# Nanobody variants against the putative RNase MJ1380

The target was the putative RNase MJ1380 from Methanocaldococcus jannaschii: MSKRDVKAFLYDILESANDVIEFTKDIDYNEFINNKMIRYAVIRALEIIGEASRYINNDFREKFPNVPWKEMVGLRNILIHKYFGIDYILLWKIVKEDVPKIKKEVEIV

The starting nanobody, numbered sequentially like the target, was: QLQLVESGGGLVQAGGSMRLSCAASRNIFYNELGWHRQAPGKQRELVAKILVSLTDYADSVKGRFTISRDNTKNTVYLQMNSLKVEDTAVYYCAAKNVFDDEEYWGQGTQVTVSS

Predicted structure:
Amino acid sequence: MSKRDVKAFLYDILESANDVIEFTKDIDYNEFINNKMIRYAVIRALEIIGEASRYINNDFREKFPNVPWKEMVGLRNILIHKYFGIDYILLWKIVKEDVPKIKKEVEIV
Amino acid sequence: QLQLVESGGGLVQAGGSMRLSCAASRNIFYNELGWHRQAPGKQRELVAKILVSLTDYADSVKGRFTISRDNTKNTVYLQMNSLKVEDTAVYYCAAKNVFDDEEYWGQGTQVTVSS
Repeated sequence: MSKRDVKAFLYDILESANDVIEFTKDIDYNEFINNKMIRYAVIRALEIIGEASRYINNDFREKFPNVPWKEMVGLRNILIHKYFGIDYILLWKIVKEDVPKIKKEVEIV
Repeated sequence: QLQLVESGGGLVQAGGSMRLSCAASRNIFYNELGWHRQAPGKQRELVAKILVSLTDYADSVKGRFTISRDNTKNTVYLQMNSLKVEDTAVYYCAAKNVFDDEEYWGQGTQVTVSS
């Protein structure tokens, strides 16, 4: 059972989503795969989103069905080492398409 | 529900080649796709898997089998070269969503390698 209220978890999600967007707004895919520091920062921000989302209970999630809760919780699954690395094409699509959607839907909660 | 339908199996002589196909009923971009096989009397084993760009293979098939995907056709392939009698099995297509680990299986296609 989490000892932090839902508001704090939502704040962590929004802050981390904003960080991902800010870190990647002025670069393309080629720059992304060649910048280890940005990739590590993005990966860490995605981990925070996934972990914070786990603590938001189902009763709350049902009130906001447009928020992609399952995908947010599942972000850490793509970061677990199932291979000898992370699939950067998948990561880039998540960064450029899914994270902005997460921000959009969570900020109106 | 995601439905998976395998095709391309059959009988082939040892040393030959065969290509399996697996058609998905909807978009599979966020799915890890894989081929598994089950020989008579043996447990089902992973043969190959593919995410968007990363692949992994069982040691017994490395260098002989190639997994690939065509997201525009929602299809995953297994190219099998230099086939051995030991490759005889029912081959199953599997898909697992990367976010929620929901897993889907096809019905399987028989591959028989004759000496």

All structures and outcomes here were computed rather than measured, so real binding may differ.

## Threonine 55 to tyrosine

Thr55, in the binder's CDR2 loop, only grazed the target's Tyr83. The binder with tyrosine here was a stronger predicted hit than the start and became the parent sequence. Tyr55 also just grazed Tyr83, so the contacts did not explain the gain.

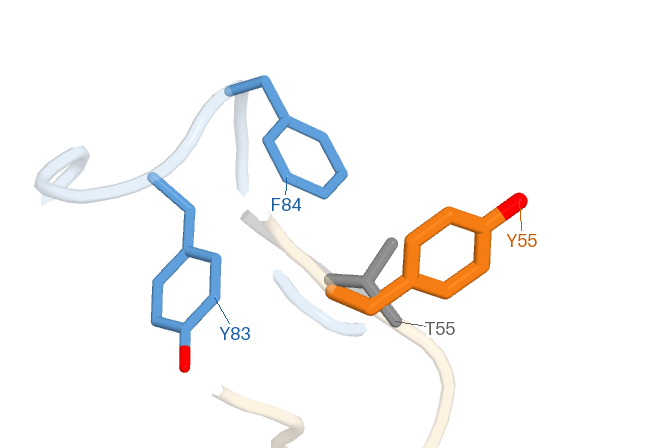
Threonine 55 to tyrosine, with the old side chain gray, the new one orange, and target Tyr83 and Phe84 blue. In every panel, a dashed line is a polar contact in that particular model; the text goes by what most predictions agree on, which may be fewer bonds.

## Aspartate 100 to glutamine

Asp100, in the binder's CDR3, formed a salt bridge with target Lys70. The glutamine form was predicted to perform worse than the parent sequence. Gln100 merely brushed target Lys70 and Asn77, probably giving up the charge pair for little in return.

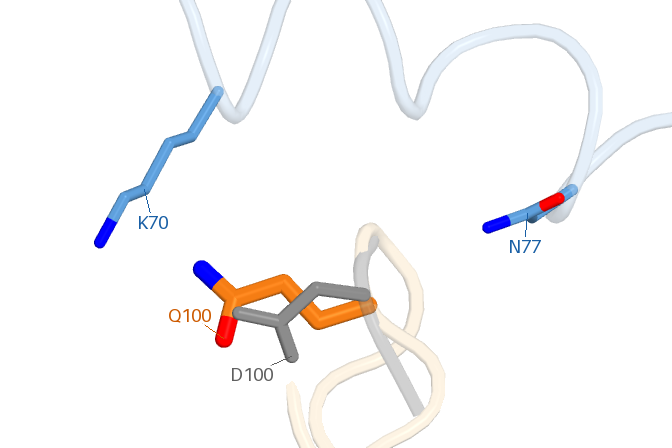
Aspartate 100 to glutamine, with target Lys70 and Asn77.

## Leucine 51 to histidine

The binder's Leu51, in CDR2, rested against target Tyr83, Asp87 and Leu90. The sequence containing histidine was predicted to bind far more loosely than the parent sequence. No reliable pose emerged, though a polar ring may be a poor replacement for leucine on this partly hydrophobic surface.

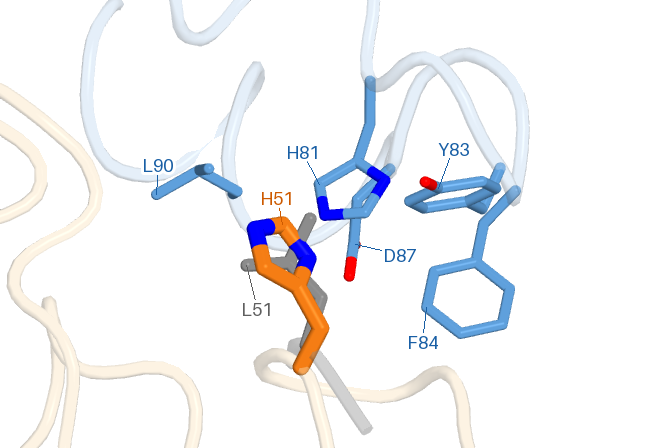
Leucine 51 to histidine, with target residues including Tyr83, Asp87 and Leu90.

## Leucine 54 to valine

Leu54 in CDR2 touched target Tyr83, Ile86 and Asp87, and its backbone hydrogen-bonded to Asp87. With valine, predicted affinity fell far below that of the parent sequence.

Val54 traded all those contacts for target Phe84, and the binder's Glu32 and Lys49 lost their hold on Tyr83. Valine branches right beside the backbone, which may have pushed the loop out of position.

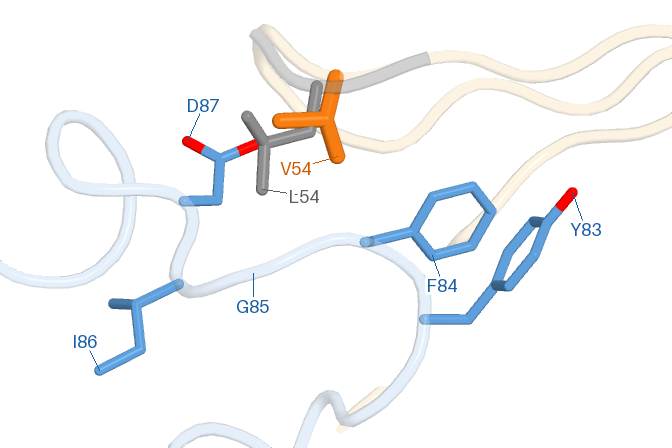
Leucine 54 to valine, with the target stretch from Tyr83 to Asp87.

## Phenylalanine 29 to glutamate

Phe29, in the binder's CDR1, lay against target Leu90 and Lys93. Carrying glutamate, the design was expected to be a weaker binder than the parent sequence. Glu29 gained a salt bridge to Lys93 but left Leu90 and sat near target Glu97. Lost hydrophobic contact and charge repulsion likely outweighed the new pair.

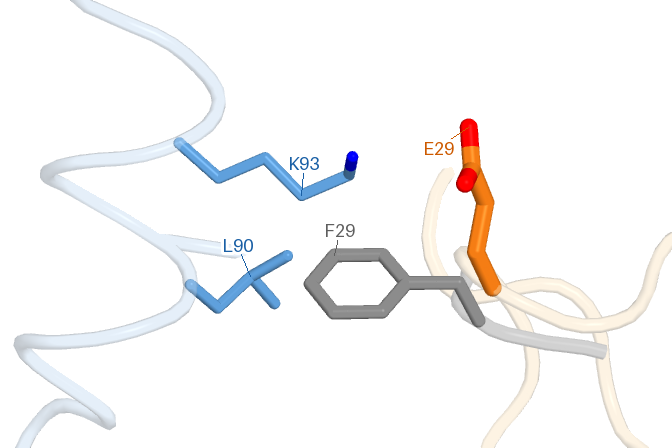
Phenylalanine 29 to glutamate, with target Leu90 and Lys93.

## Asparagine 97 to tyrosine

Asn97 in CDR3 had no consistent contact with the target. The binder with tyrosine was a stronger predicted hit than the parent sequence, and the substitution was kept alongside Tyr55. Tyr97 leaned on target Glu71 and hydrogen-bonded to it, suggesting that the longer side chain spanned a gap asparagine could not.

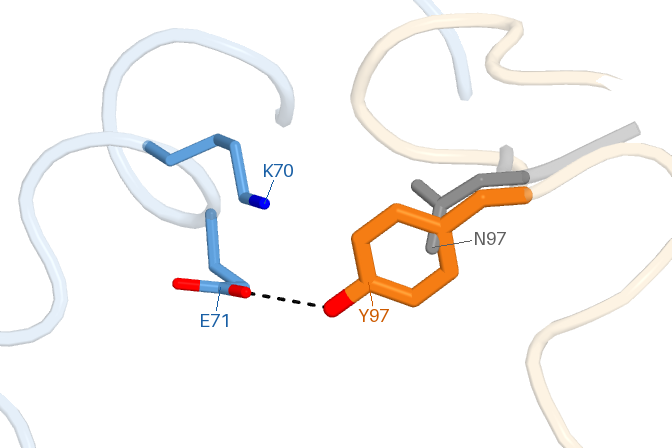
Asparagine 97 to tyrosine, with target Lys70 and Glu71.

## Tyrosine 55 to isoleucine

The binder's Tyr55 made only glancing contact with target Tyr83. In the predictions, the isoleucine form performed worse than the parent sequence. Ile55 found no steady partner, and binder residues Glu32, Lys49 and Leu51 lost contacts with Tyr83. The cost may have been indirect, and a new salt bridge from binder Glu102 to target Lys70 apparently did not cover it.

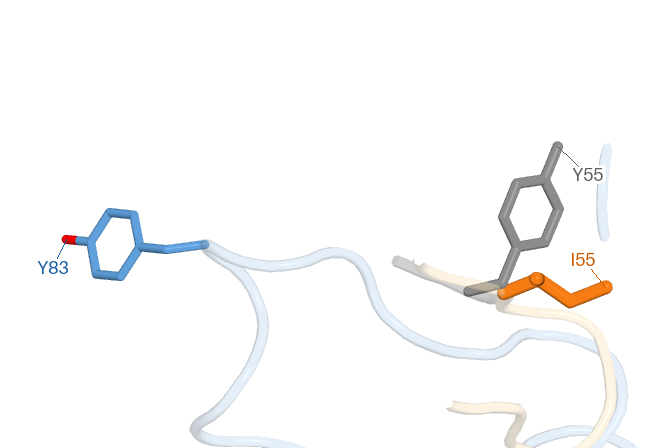
Tyrosine 55 to isoleucine, with target Tyr83.

## Valine 52 to histidine and tyrosine 55 to isoleucine

In CDR2, Val52 touched target Ile89 and Leu90 and hydrogen-bonded through its backbone to Asp87, while Tyr55 skimmed target Tyr83. The sequence containing both substitutions was predicted to bind more tightly than the parent sequence and replaced it.

His52 kept the backbone bond and the Ile89 contact. Binder Tyr30 gained packing against target Asp98, as did binder Val98 against Leu90, while the same Tyr83 contacts disappeared as before. Since Ile55 alone had been unfavorable, the gain pointed to His52, at least in this pairing, perhaps through a shift in how the binder sat.

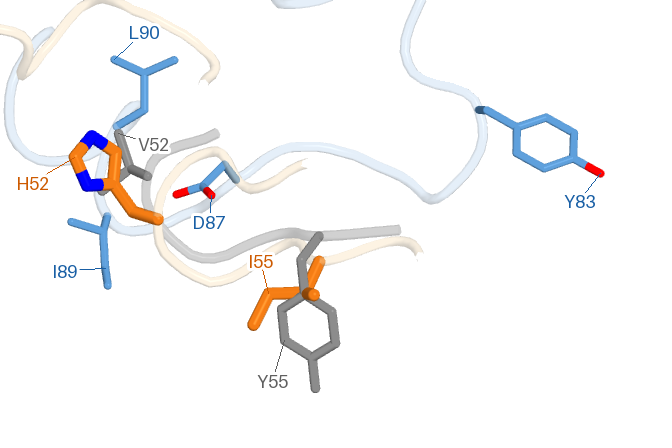
Valine 52 to histidine and tyrosine 55 to isoleucine, with target Tyr83, Asp87, Ile89 and Leu90.

## Valine 98 to leucine

Val98 in CDR3 nestled against target Ile78 and Leu90. With leucine, computed affinity fell relative to the new parent sequence. Leu98 kept both partners, but its neighbor Phe99 lost a backbone hydrogen bond to target Asn77 and contact with target Ile94. The extra bulk probably displaced the loop.

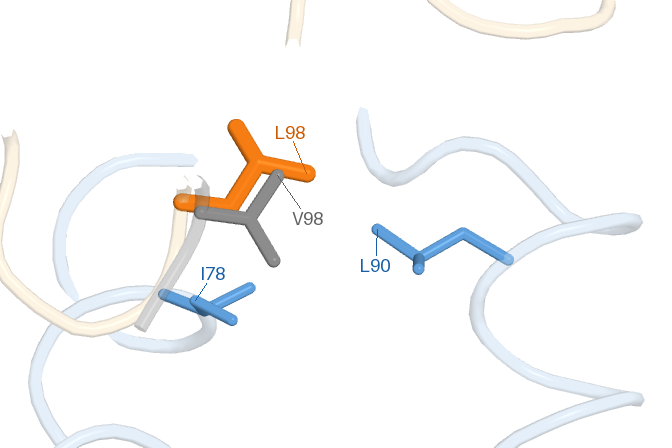
Valine 98 to leucine, with target Ile78 and Leu90.

## Phenylalanine 29 to leucine

In this parent sequence, the binder's Phe29 spanned target Ile89, Leu90 and Lys93. Carrying leucine, the design was expected to bind more weakly. Leu29 scarcely reached Leu90, suggesting that a hydrophobic side chain was not enough without the ring's size.

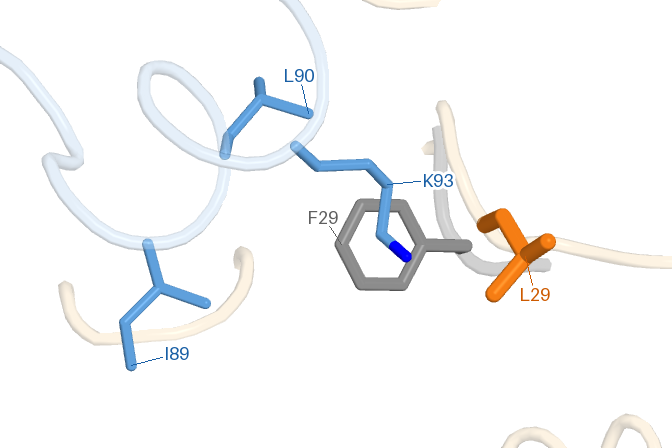
Phenylalanine 29 to leucine, with target Ile89, Leu90 and Lys93.

## Phenylalanine 29 to glutamine

This design replaced the same binder ring, over target Ile89, Leu90 and Lys93, with an amide. The binder with glutamine was a weaker predicted hit than the parent sequence. Gln29 touched and hydrogen-bonded to Lys93 but missed both hydrophobic residues, so a polar bond again seemed a poor trade for broad packing.

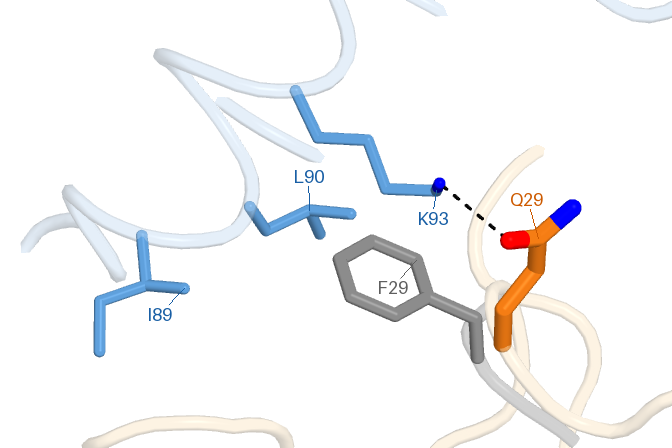
Phenylalanine 29 to glutamine, with target Ile89, Leu90 and Lys93.

## Leucine 51 to lysine

The binder's Leu51 now contacted target Asp87 and Leu90. Against the target, the lysine form was modelled as performing worse than the parent sequence. Lys51 left Leu90 for target Phe84 and touched Asp87 without forming a salt bridge. It likely sacrificed hydrophobic packing with little benefit from its charge.

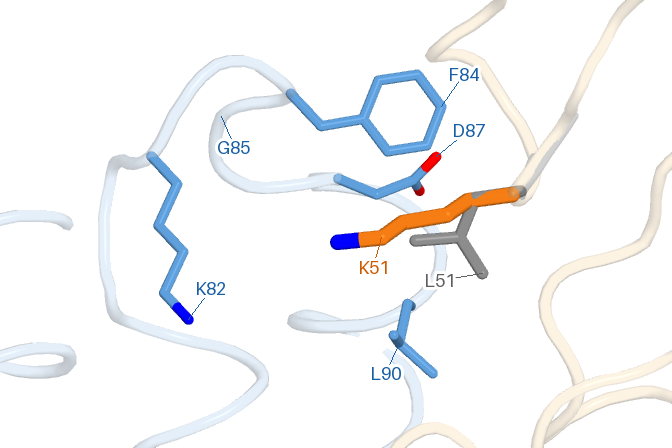
Leucine 51 to lysine, with target residues including Phe84, Asp87 and Leu90.

## Leucine 54 to histidine

The binder's Leu54 sat against target Ile86 and Asp87, its backbone bonded to the latter. The sequence containing histidine was predicted to bind about as tightly as the parent sequence, which was retained. His54 preserved those contacts and added a hydrogen bond to the backbone of target Gly85. Unlike valine, it kept the Asp87 bond, which may explain the tolerance.

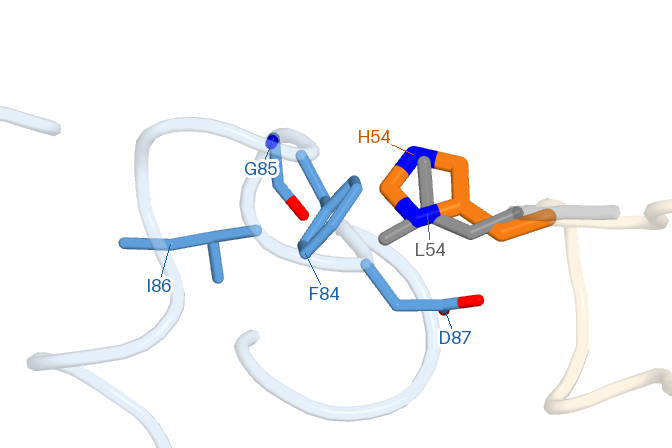
Leucine 54 to histidine, with target Phe84, Gly85, Ile86 and Asp87.

## Phenylalanine 99 to arginine

Phe99 in CDR3 lay among target Glu71, Gly74, Ile78 and Ile94, with its backbone bonded to Asn77. With arginine, predicted affinity dropped far below that of the parent sequence.

Arg99 formed a salt bridge with target Asp98 but lost Ile94. Binder Tyr30 also lost packing against target Lys93 and Asp98, and binder Tyr97 its hydrogen bond to Glu71. A charge in this largely hydrophobic site probably unsettled its surroundings.

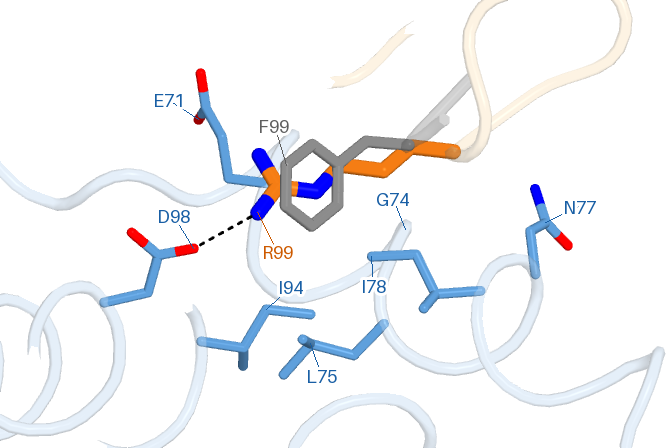
Phenylalanine 99 to arginine, with target residues including Glu71, Ile78, Ile94 and Asp98.

## Aspartate 100 to tryptophan

The binder's Asp100 was paired with target Lys70. Carrying tryptophan, the design was expected to bind much like the parent sequence and was not kept. Trp100 lay against target Lys70 and Glu71. Its broad ring may have compensated for the missing salt bridge in a way glutamine had not.

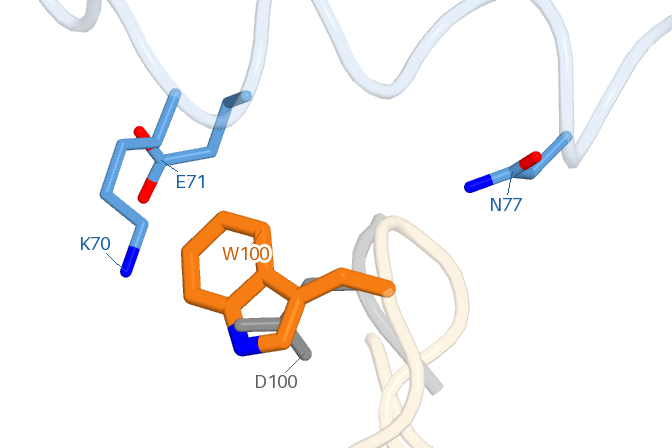
Aspartate 100 to tryptophan, with target Lys70, Glu71 and Asn77.

## Leucine 54 to asparagine

This design changed the binder's Leu54, next to target Ile86 and Asp87. The binder with asparagine was a comparable predicted hit, and the parent sequence stayed. Asn54 lost Ile86 but kept the backbone bond to Asp87 and hydrogen-bonded to the backbone of target Gly85. Polar contact with this loop apparently could stand in for hydrophobic packing.

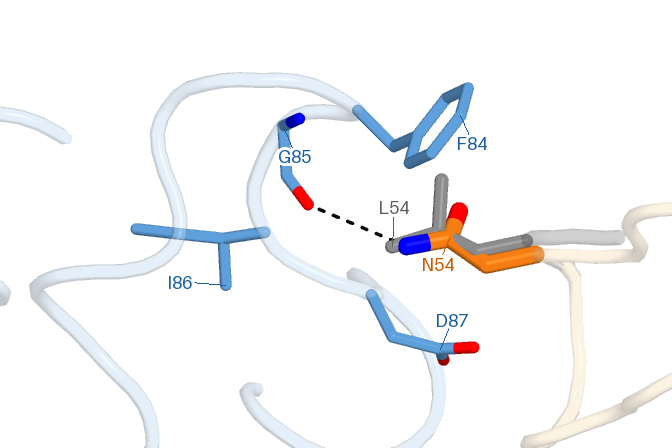
Leucine 54 to asparagine, with the target loop from Phe84 to Asp87.

## Phenylalanine 29 to tyrosine and leucine 51 to histidine

The binder's Phe29 covered target Ile89, Leu90 and Lys93, while its Leu51 met target Asp87 and Leu90. The doubly substituted form was predicted to perform far worse than the parent sequence.

Tyr29 lost Ile89, His51 moved to target His81, and binder Leu54 lost its backbone bond to Asp87. His51 was the likelier cause given its earlier result, but Tyr29 was never tested alone.

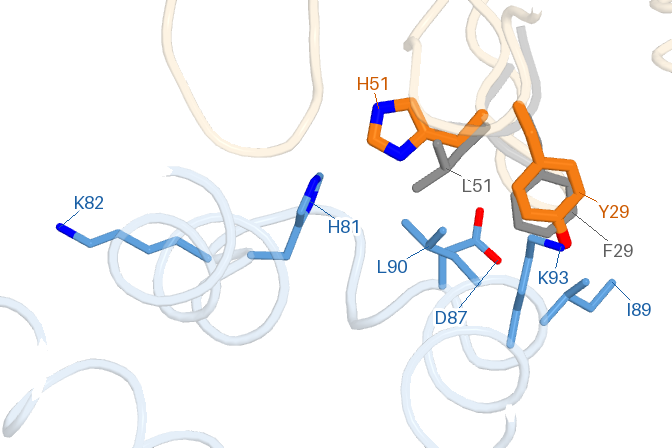
Phenylalanine 29 to tyrosine and leucine 51 to histidine, with target residues including His81, Asp87, Leu90 and Lys93.

## Leucine 54 to glutamine and aspartate 101 to serine

The binder's Leu54 contacted target Ile86 and Asp87, and Asp101 in CDR3 lightly touched target Asn77. The sequence containing both substitutions bound with roughly unchanged predicted tightness, leaving the parent sequence in place.

Gln54 kept the Asp87 bond and hydrogen-bonded to the backbones of target Phe84 and Gly85, while Ser101 had no lasting contact. Both may have been neutral, though opposing effects could have cancelled.

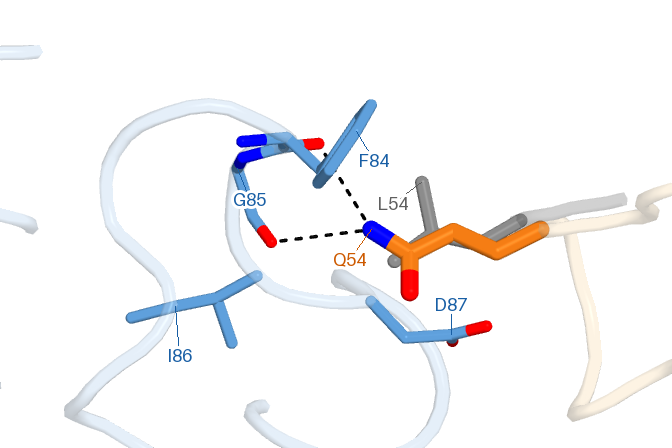
Leucine 54 to glutamine, with target Phe84, Gly85, Ile86 and Asp87.

## The design with His52, Ile55 and Tyr97

The best design combined valine 52 to histidine, threonine 55 to isoleucine (by way of tyrosine) and asparagine 97 to tyrosine. It ranked far above the start in the predictions, with a confidently modelled interface.

Its sequence was: QLQLVESGGGLVQAGGSMRLSCAASRNIFYNELGWHRQAPGKQRELVAKILHSLIDYADSVKGRFTISRDNTKNTVYLQMNSLKVEDTAVYYCAAKYVFDDEEYWGQGTQVTVSS

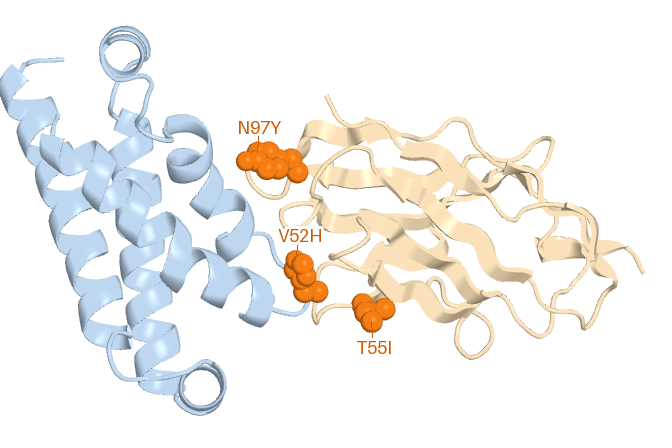
The whole final complex, with the target pale blue, the binder pale orange, and side chains that differ from the start as orange spheres.

## What this target wants from a binder

In CDR1, the predictions favored phenylalanine at 29, covering target Ile89, Leu90 and Lys93, over smaller or polar side chains. The binder's Tyr30, never varied, added packing and a hydrogen bond to target Asp98.

In CDR2, they favored backbone hydrogen bonds from positions 52 to 54 to target Asp87, with leucine at 51 and histidine at 52. Isoleucine at 55 came out ahead only alongside His52. Position 54 accepted leucine, histidine, asparagine and, in a double substitution, glutamine.

In CDR3, they favored tyrosine at 97 reaching target Glu71, compact valine at 98, and phenylalanine at 99 against target Ile78 and Ile94. Position 100 could engage target Lys70 through either aspartate's charge or tryptophan's surface, whereas glutamine fell short.

The predictions argued most strongly against histidine at 51, valine at 54 and arginine at 99. At both 29 and 99, they preferred a well-packed aromatic ring to a new salt bridge.